Interviewer: The target is the naphthalene 1,2-dioxygenase system ferredoxin subunit/anthranilate 1,2-dioxygenase ferredoxin subunit from Alcaligenaceae.

Target sequence: MTPPDDWREACLSNDLPEAGTLAVTLDEQVFCLYRVEGATYATADRCSHGRGSLSEGILEAHTIECPFHQGCFDIRTGAPTALPCNRPVKTYATREADGVVWLNTSPRDVAGQP

Starting nanobody: QVQLVESGGGLVQAGGSLRLSCAASGFTVRTSLMYWYRQAPGKEREWVAAILGEEATLRYADSVKGRFTISRDNAKNTVYLQMNSLKPEDTAVYYCNVLARESPRSIREYWGQGTQVTVSA

Here is the predicted structure of the unmutated complex.
């Protein structure tokens, strides 16, 4: 049964500093949260190219590089940003209010996907 | 190892009161996002109340505002739900839930086993 409300509280605002990453596990699914220029973003935490965790990778501007250089992705769209990676990662909507970061656990529509 | 153990449920007449406890171990309630949820038979689990972070920001579902109070005792690492003016529609299994930090870069959701609350007419 699909729950009627896919929005979940994911962390406190203070848990996610500027240029930071954070893995959040909800319902046995792992998400990676990001803060860039004050805005929040979310992707699946597993790199599409391997078993790497994006939260353990390197965030530079809006690009997340997974550990071991197995893939780089734009966190806004999930699109791969460098070869050899050609599979996107799922992205999820976020919002931030009243000191809490919220996450929609349904993946965004793939309209922004190449 | 994170554990949540609820207690304090039982059978009570409408208009009565109960206090639920959620004893926590493996993390600190003071800095976590702590919640009470409930699930009535045949219904989806629904959120009831929250006490969030060090500032202890309190939130309540509209159906319980004015009747239920969430609180915590940081020294005992325990969260409470004081339920007053109970109604038959409050009958449910009540669950404690937390988003707790596991490491500098990870947070994980945990659930307790639940405690039954039954409110008779």
């Amino acid at each position: 049964m699909t729950p009627p409300d896919d929005w979940r509280e994911a962390c406190l605002s203070n848990d996610l500093p500027e240029a930071g990453t954070l893995a959040v596990t909800l319902d046995e699914q792992v998400f990676c949260l990001y803060r860039v220029e004050g805005a929040t973003y979310a992707t699946a935490d597993r790199c599409s190219h391997g078993r790497g965790s994006l939260s353990e990778g390197i965030l530079e501007a809006h690009t997340i590089e997974c550990p071991f250089h197995q893939g780089c992705f734009d966190i806004r769209t999930g699109a791969p940003t460098a070869l050899p990676c050609n599979r996107p990662v799922k992205t999820y909507a976020t919002r931030e209010a009243d000191g809490v970061v919220w996450l929609n656990t349904s993946p965004r529509d793939v309209a922004g996907q190449p | 190892q994170v554990q949540l153990v609820e207690s304090g449920g039982g059978l009570v007449q409408a208009g009565g009161s109960l206090r639920l406890s959620c004893a926590a171990s493996g993390f600190t309630v003071r800095t976590s996002l702590m919640y009470w949820y409930r699930q009535a038979p045949g219904k989806e689990r629904e959120w009831v109340a929250a006490i969030l972070g060090e500032e202890a920001t309190l939130r309540y579902a509209d159906s319980v505002k004015g009747r239920f109070t969430i609180s915590r005792d940081n020294a005992k690492n325990t969260v409470y739900l004081q339920m007053n003016s109970l109604k038959p529609e409050d009958t449910a299994v009540y669950y404690c839930n937390v988003l707790a930090r596991e490491s500098p870069r990870s947070i994980r959701e945990y659930w307790g086993q639940g405690t039954q609350v039954t409110v008779s007419a």

Designer: All structures and binding outcomes here are computational estimates, and none has been measured.

Interviewer: Numbering each chain sequentially, what does the nanobody replacement R59N do?

Designer: Predicted binding is greatly reduced. R59, in CDR2, forms a salt bridge with the target's E9, and the mutant has no reliable placement on the target. Asparagine is shorter and neutral, so it probably cannot sustain that link.

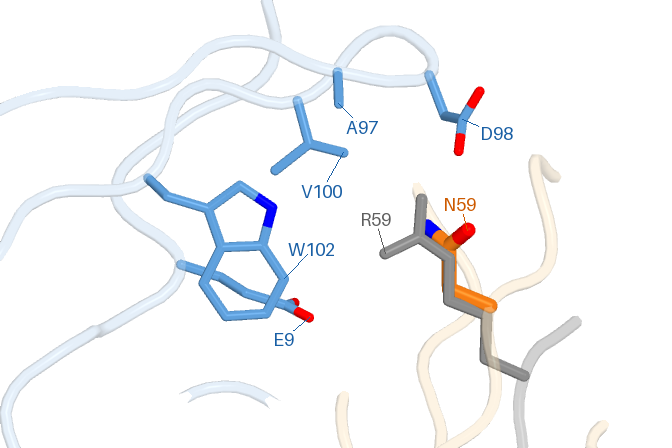
R59N near target E9, D98 and W102, with the old side chain gray, the new one orange and target residues blue. Here and below, any dashes link polar atoms that lie close in one sampled model; some don't hold up in repeat predictions, and the text doesn't count them.

Interviewer: What about E109Q, in CDR3?

Designer: It is predicted to bind far more weakly, with no dependable pose. E109 pairs with the target's R8, hydrogen-bonds backbone to backbone with T25 and rests against L26. Glutamine keeps the shape without the charge, which suggests that attraction to R8 outweighs any repulsion from the target's nearby D27.

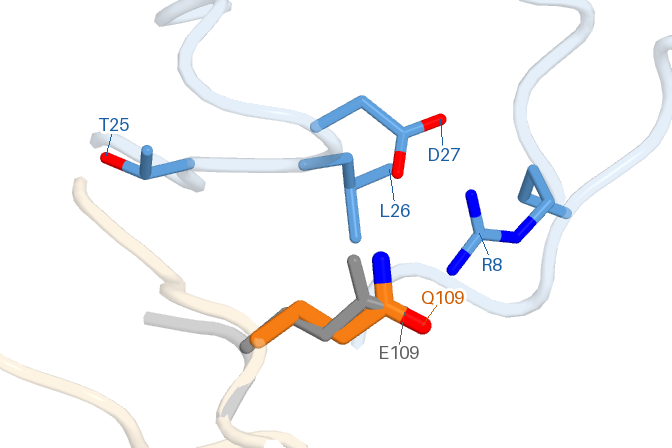
E109Q overlaid on the earlier pose, beside target R8, T25, L26 and D27.

Interviewer: Suppose L33M, L52I and E109R come together.

Designer: The calculation strongly disfavors them and cannot settle on a complex. In the starting design, CDR1's L33 lies against target C11 and L12, while CDR2's L52 only grazes E9 and V100. Placing arginine opposite the target's R8 is a plausible problem, but the three effects cannot be separated.

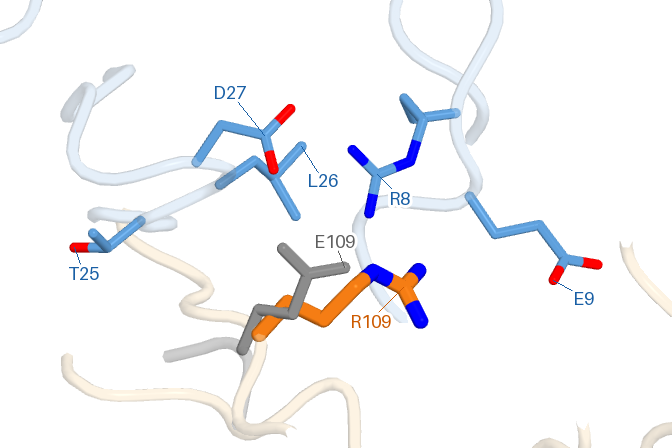
E109R overlaid on the earlier pose, near target R8, T25 and D27.

Interviewer: And L99S, R101K and E109M, all in CDR3?

Designer: That mutant is much less likely to bind, by the model, and its position is unresolved. Serine shrinks the side chain covering target A10 and L26, lysine alters the partner of target D15, and methionine removes the charge facing target R8. Any of these could contribute.

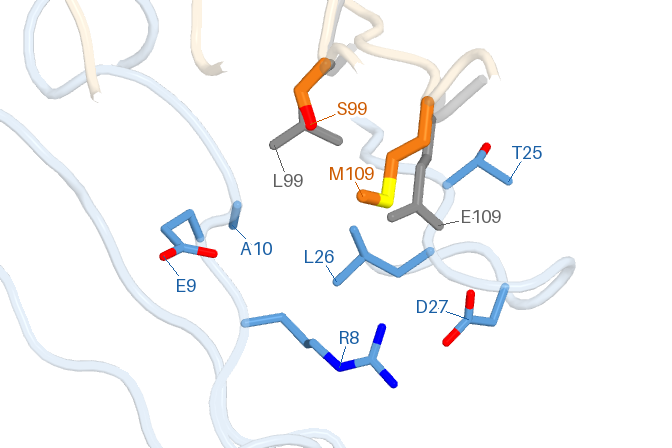
E109M and L99S with target R8, A10, T25 and L26.

Interviewer: How do L52I, S106P and I107L fare?

Designer: Predicted binding falls sharply, leaving no trustworthy arrangement. The binder's I107 nestles against target D15 and L22, and its backbone bonds with A23 and T25, like one strand beside another. Leucine might fit differently, or the neighboring proline might distort this stretch; the group cannot tell us which, if either.

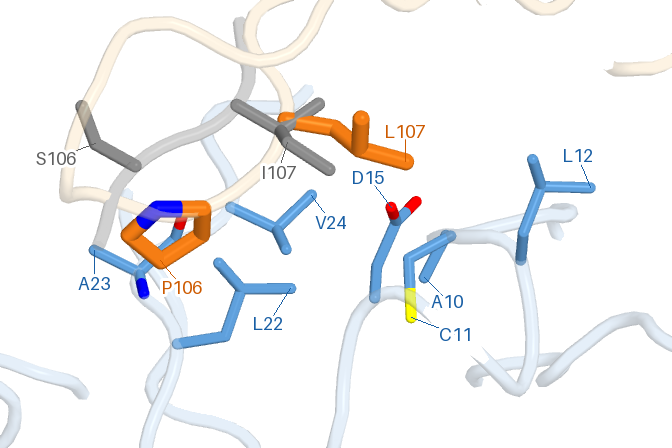
I107L and S106P overlaid on the earlier pose, beside target D15, L22 and A23.

Interviewer: What happens with Y35H, L52Y and L58T?

Designer: Predicted binding is greatly improved, and this becomes the current lead. Where L52 only brushed the surface, Y52 lies against target L12 and V100 and hydrogen-bonds to the backbone of D98. H35 keeps the tyrosine's hydrogen bond and close contact with target E9, while position 58 has no lasting contact before or after. The binder's L33 and L99 also gain contact with E9, though L33 leaves C11. Tyrosine's greater reach at 52 is an appealing explanation, but all three replacements arrive together and all carry forward.

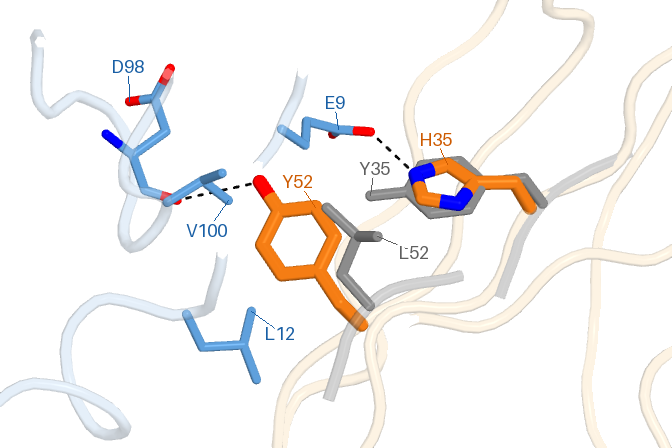
L52Y and Y35H with target E9, L12, D98 and V100.

Interviewer: On that new background, what does E109S do?

Designer: It is strongly disfavored by the calculation, with no secure docking. Serine is too short and lacks the charge to pair with the target's R8. Like the glutamine result, this points to a need for the carboxylate.

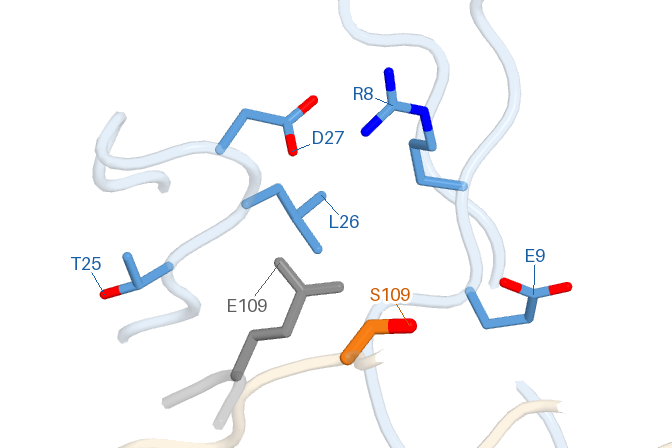
E109S beside target R8, T25, L26 and D27.

Interviewer: And L99S by itself?

Designer: The mutant is predicted to bind much more weakly, and no convincing complex emerges. The lead's L99 sits against target E9 and A10. A small polar serine would probably leave that surface poorly covered.

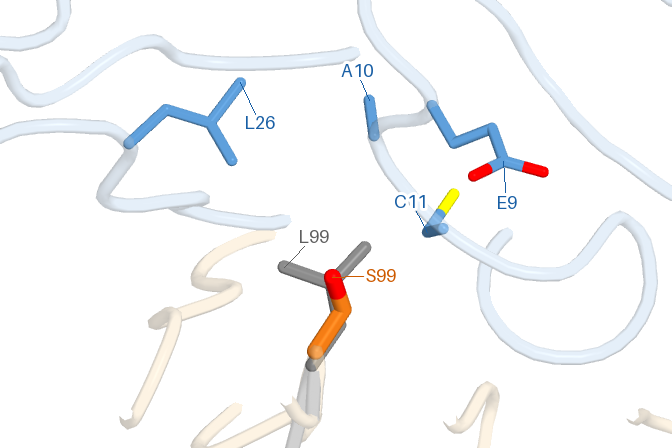
L99S overlaid on the earlier pose, near target E9, A10 and L26.

Interviewer: What about S106T?

Designer: Predicted binding is reduced, though less drastically. Either residue only skims target L22 and A23, and the binder's I107 even gains contact with target V24. The contacts do not explain the decline.

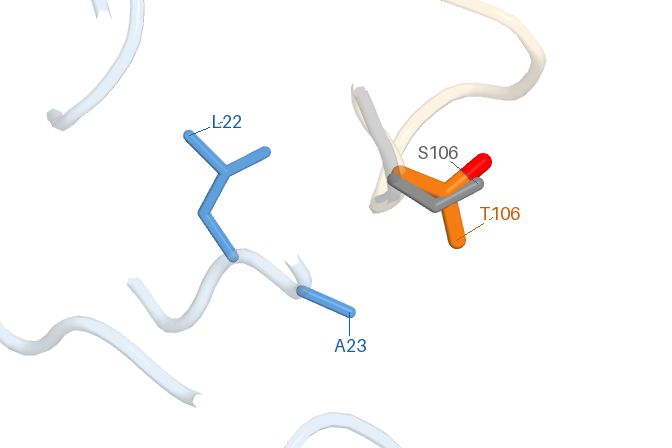
S106T beside target L22 and A23.

Interviewer: How does the model treat R59D, S106F and R108Y?

Designer: It makes binding far less likely and gives no clear pose. The lead's R59 pairs with target E9 and leans on W102, so aspartate would put acid beside acid. The other replacements add aromatic rings to CDR3, where R108 rests on target T25. The charge reversal is suspect, but it is not isolated.

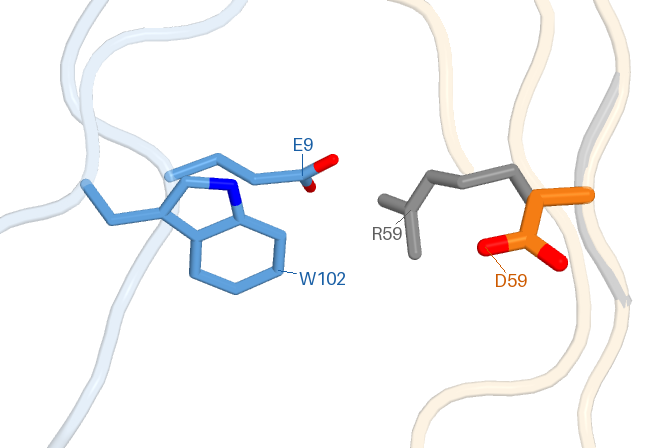
R59D overlaid on the earlier pose, near target E9 and W102.

Interviewer: What if the only replacement is R59W?

Designer: Predicted binding drops steeply, and the placement becomes uncertain. Tryptophan offers a broad surface but cannot form a salt bridge with the target's E9. Together with asparagine, it suggests that this site wants a long, positive side chain.

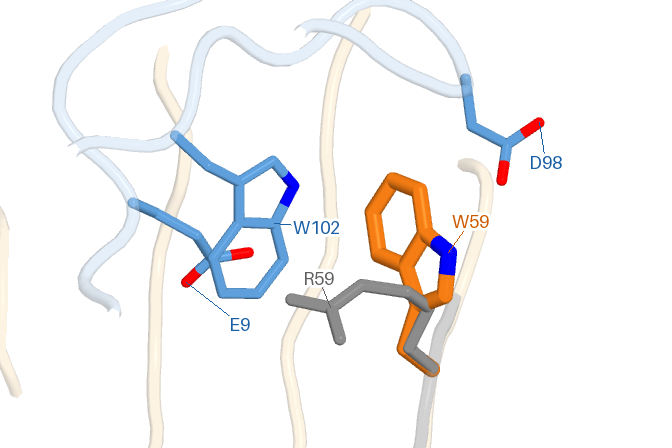
R59W overlaid on the earlier pose, near target E9, D98 and W102.

Interviewer: What comes of R30I, H35Y and T58I?

Designer: The calculation heavily disfavors this mutant and finds no stable placement. Binder positions 30 and 58 make no persistent target contact, whereas H35 hydrogen-bonds to target E9. That draws attention to the returning tyrosine, although the other two could act indirectly.

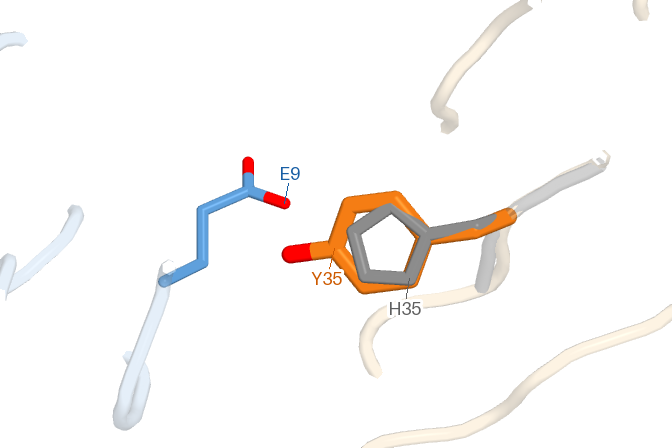
H35Y overlaid on the earlier pose, beside target E9.

Interviewer: And L33Y, R105K and I107T?

Designer: They give far weaker predicted binding and no credible pose. Tyrosine adds bulk where L33 meets target E9 and L12. Lysine may not reproduce R105's hydrogen bond to the backbone of target S55, and threonine offers target L22 less hydrophobic surface than isoleucine. Their individual shares are unknown.

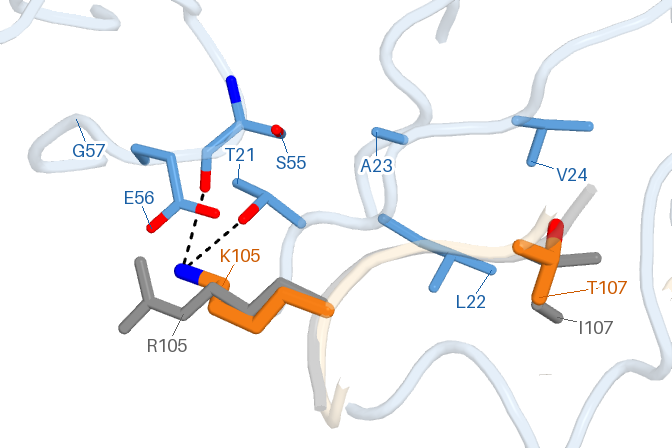
I107T and R105K with target L22, A23 and S55.

Interviewer: What is the result for R59S, R101S and R108I?

Designer: This mutant is much less likely to bind, by the model, which cannot place it reliably. Three arginines go at once, including the partners of target E9 and D15 and the one lying on T25. Losing so much positive charge plausibly hurts on this acidic surface.

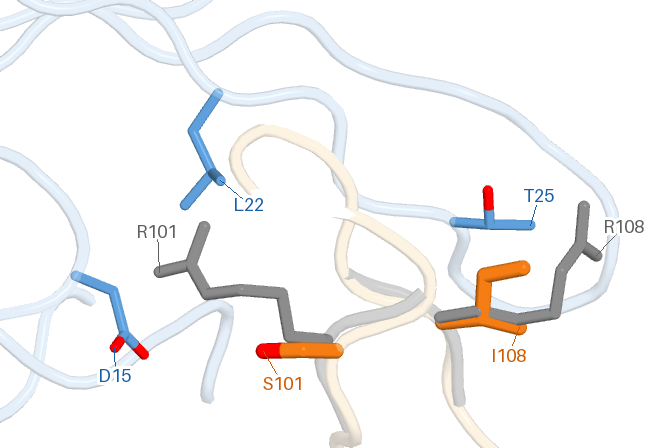
R108I and R101S with target D15, L22 and T25.

Interviewer: What does I107P do alone?

Designer: Predicted binding is severely reduced, with no well-defined complex. Proline has no backbone amide hydrogen, so it cannot keep isoleucine's full pairing with target A23 and T25. It would probably also bend the strand and cover target L22 less well.

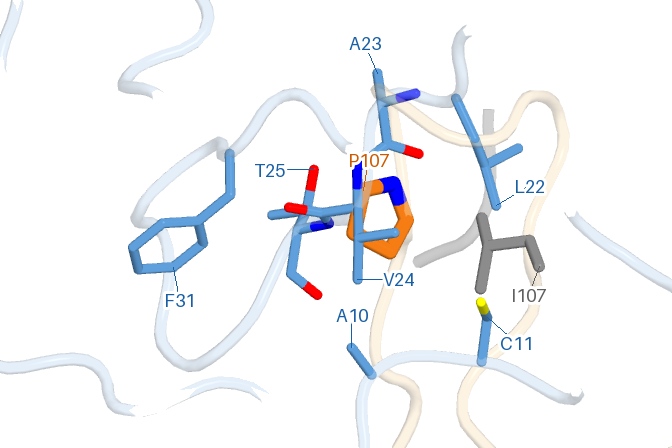
I107P overlaid on the earlier pose, beside target L22, A23 and T25.

Interviewer: How about A50H, L99Y and R105L?

Designer: The mutant is predicted to bind far more weakly, despite new contacts. H50 hydrogen-bonds to target E9, which alanine did not reach. Y99 keeps the contacts with target E9 and A10, adds L26 and bonds to E9's backbone. L105 retains the backbone link to target A23 but trades the S55 bond for contact with E56. Meanwhile, the binder's R59 loses its salt bridge to E9, and H35 no longer presses against that residue. Crowding around E9 may cost more than the additions supply.

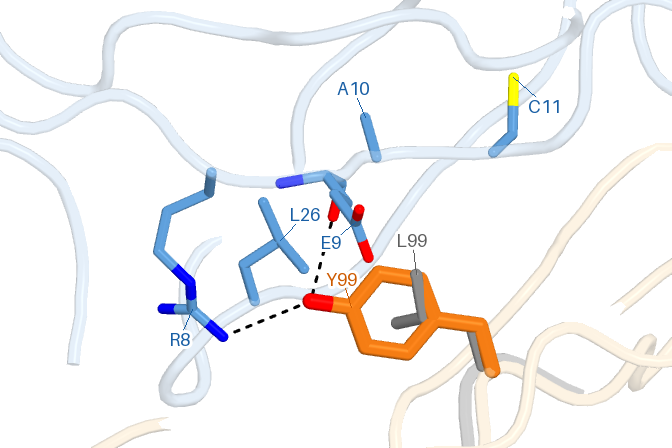
L99Y with target E9, A10 and L26.

Interviewer: What happens with H35N?

Designer: Predicted binding is improved, and this mutant becomes the current lead. Asparagine keeps the hydrogen bond to target E9 while giving up the ring's close contact. A compact donor may leave the glutamate more room, though the contacts alone show no gain.

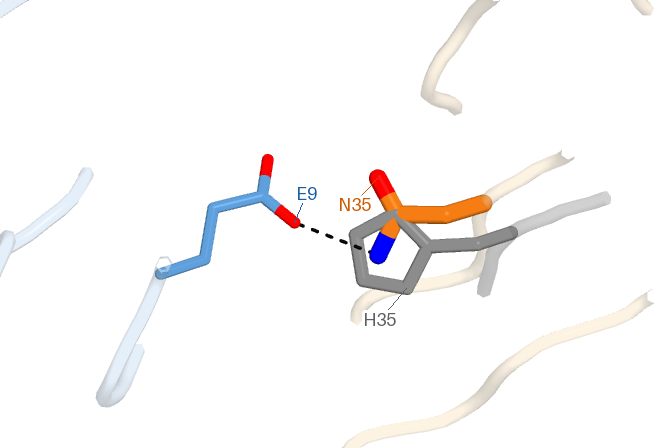
H35N beside target E9.

Interviewer: And N35Y from there?

Designer: It is strongly disfavored by the calculation, and the pose is no longer dependable. Tyrosine did hydrogen-bond to target E9 in the starting design, so it can fit in some settings. With Y52 and T58 present, however, asparagine does best, histidine next and tyrosine worst, consistent with limited space.

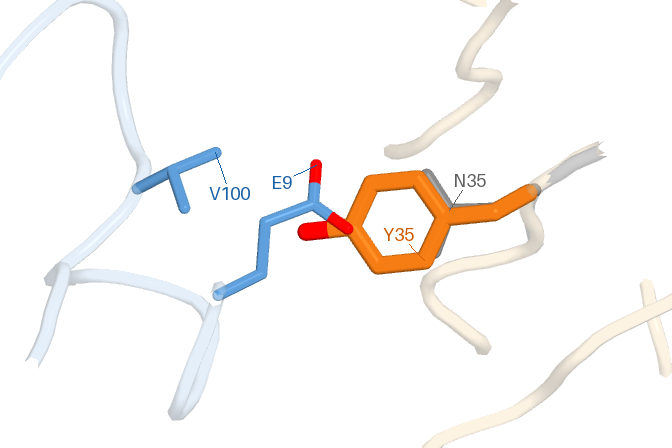
N35Y overlaid on the earlier pose, near target E9 and V100.

Interviewer: What do L33H, R105N and S106M give?

Designer: Predicted binding is greatly reduced. H33 keeps leucine's contacts and adds a hydrogen bond to target E9, but the binder's N35 loses its own. N105 keeps the backbone link to target A23 without the S55 bond, M106 settles against A23, and I107 gains target C11. Like charges also approach each other: binder E44 near target D6, and binder R45 near target R8. Those repulsions and lost bonds may outweigh the gains, though no single replacement can be blamed.

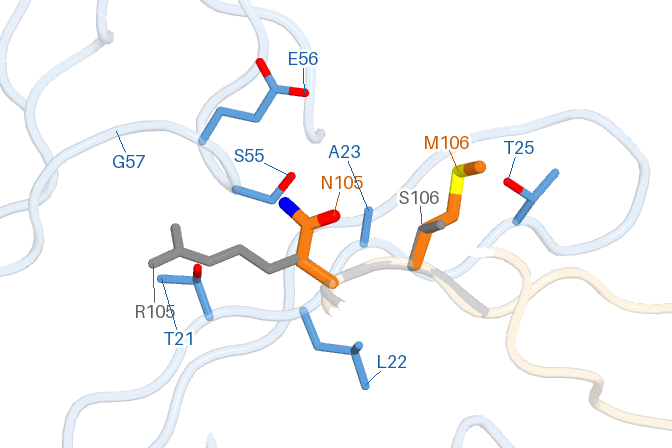
R105N and S106M with target A23, S55 and E56.

Interviewer: Which design comes out best overall?

Designer: The one carrying Y35N, L52Y and L58T relative to the start. It is predicted to bind far more tightly, with a confidently modelled interface.

Final nanobody: QVQLVESGGGLVQAGGSLRLSCAASGFTVRTSLMNWYRQAPGKEREWVAAIYGEEATTRYADSVKGRFTISRDNAKNTVYLQMNSLKPEDTAVYYCNVLARESPRSIREYWGQGTQVTVSA

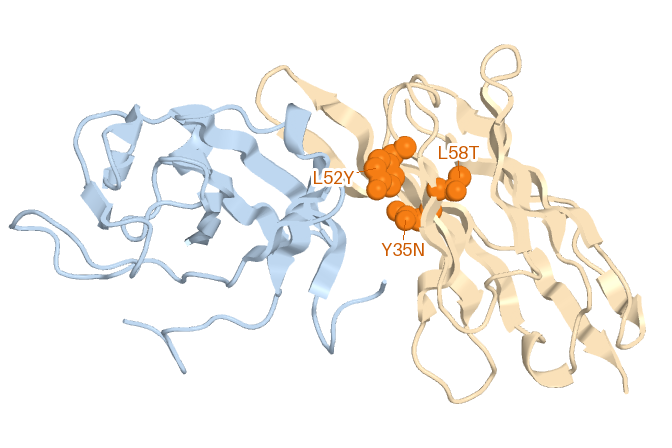
The final complex, with the target pale blue, the binder pale orange and side chains that differ from the start as orange spheres.

Interviewer: So what does this target want from a binder?

Designer: The predictions favor a CDR3 strand whose backbone, at 105, 107 and 109, pairs with target A23 and T25, with isoleucine at 107 against L22. They favor complementary charges: binder E109 for target R8, R101 for D15 and R108 for E28. R59 belongs here too, pairing with target D98 in the final model and E9 in earlier ones. Of these charges, only 59 and 109 are supported by single replacements.

Around target E9, the preferred arrangement is a compact hydrogen-bond donor at binder position 35, with leucines at 33 and 99 covering L12 and A10. Tyrosine at 52 reaches target L12, V100 and D98, although its contribution is never isolated.

The calculations argue against removing the charge at 59 or 109, putting proline at 107, shrinking 99 to serine, swapping serine 106 for threonine, or crowding the target's E9 with bulky rings. Added contacts do not by themselves improve predicted binding, especially when they displace established ones.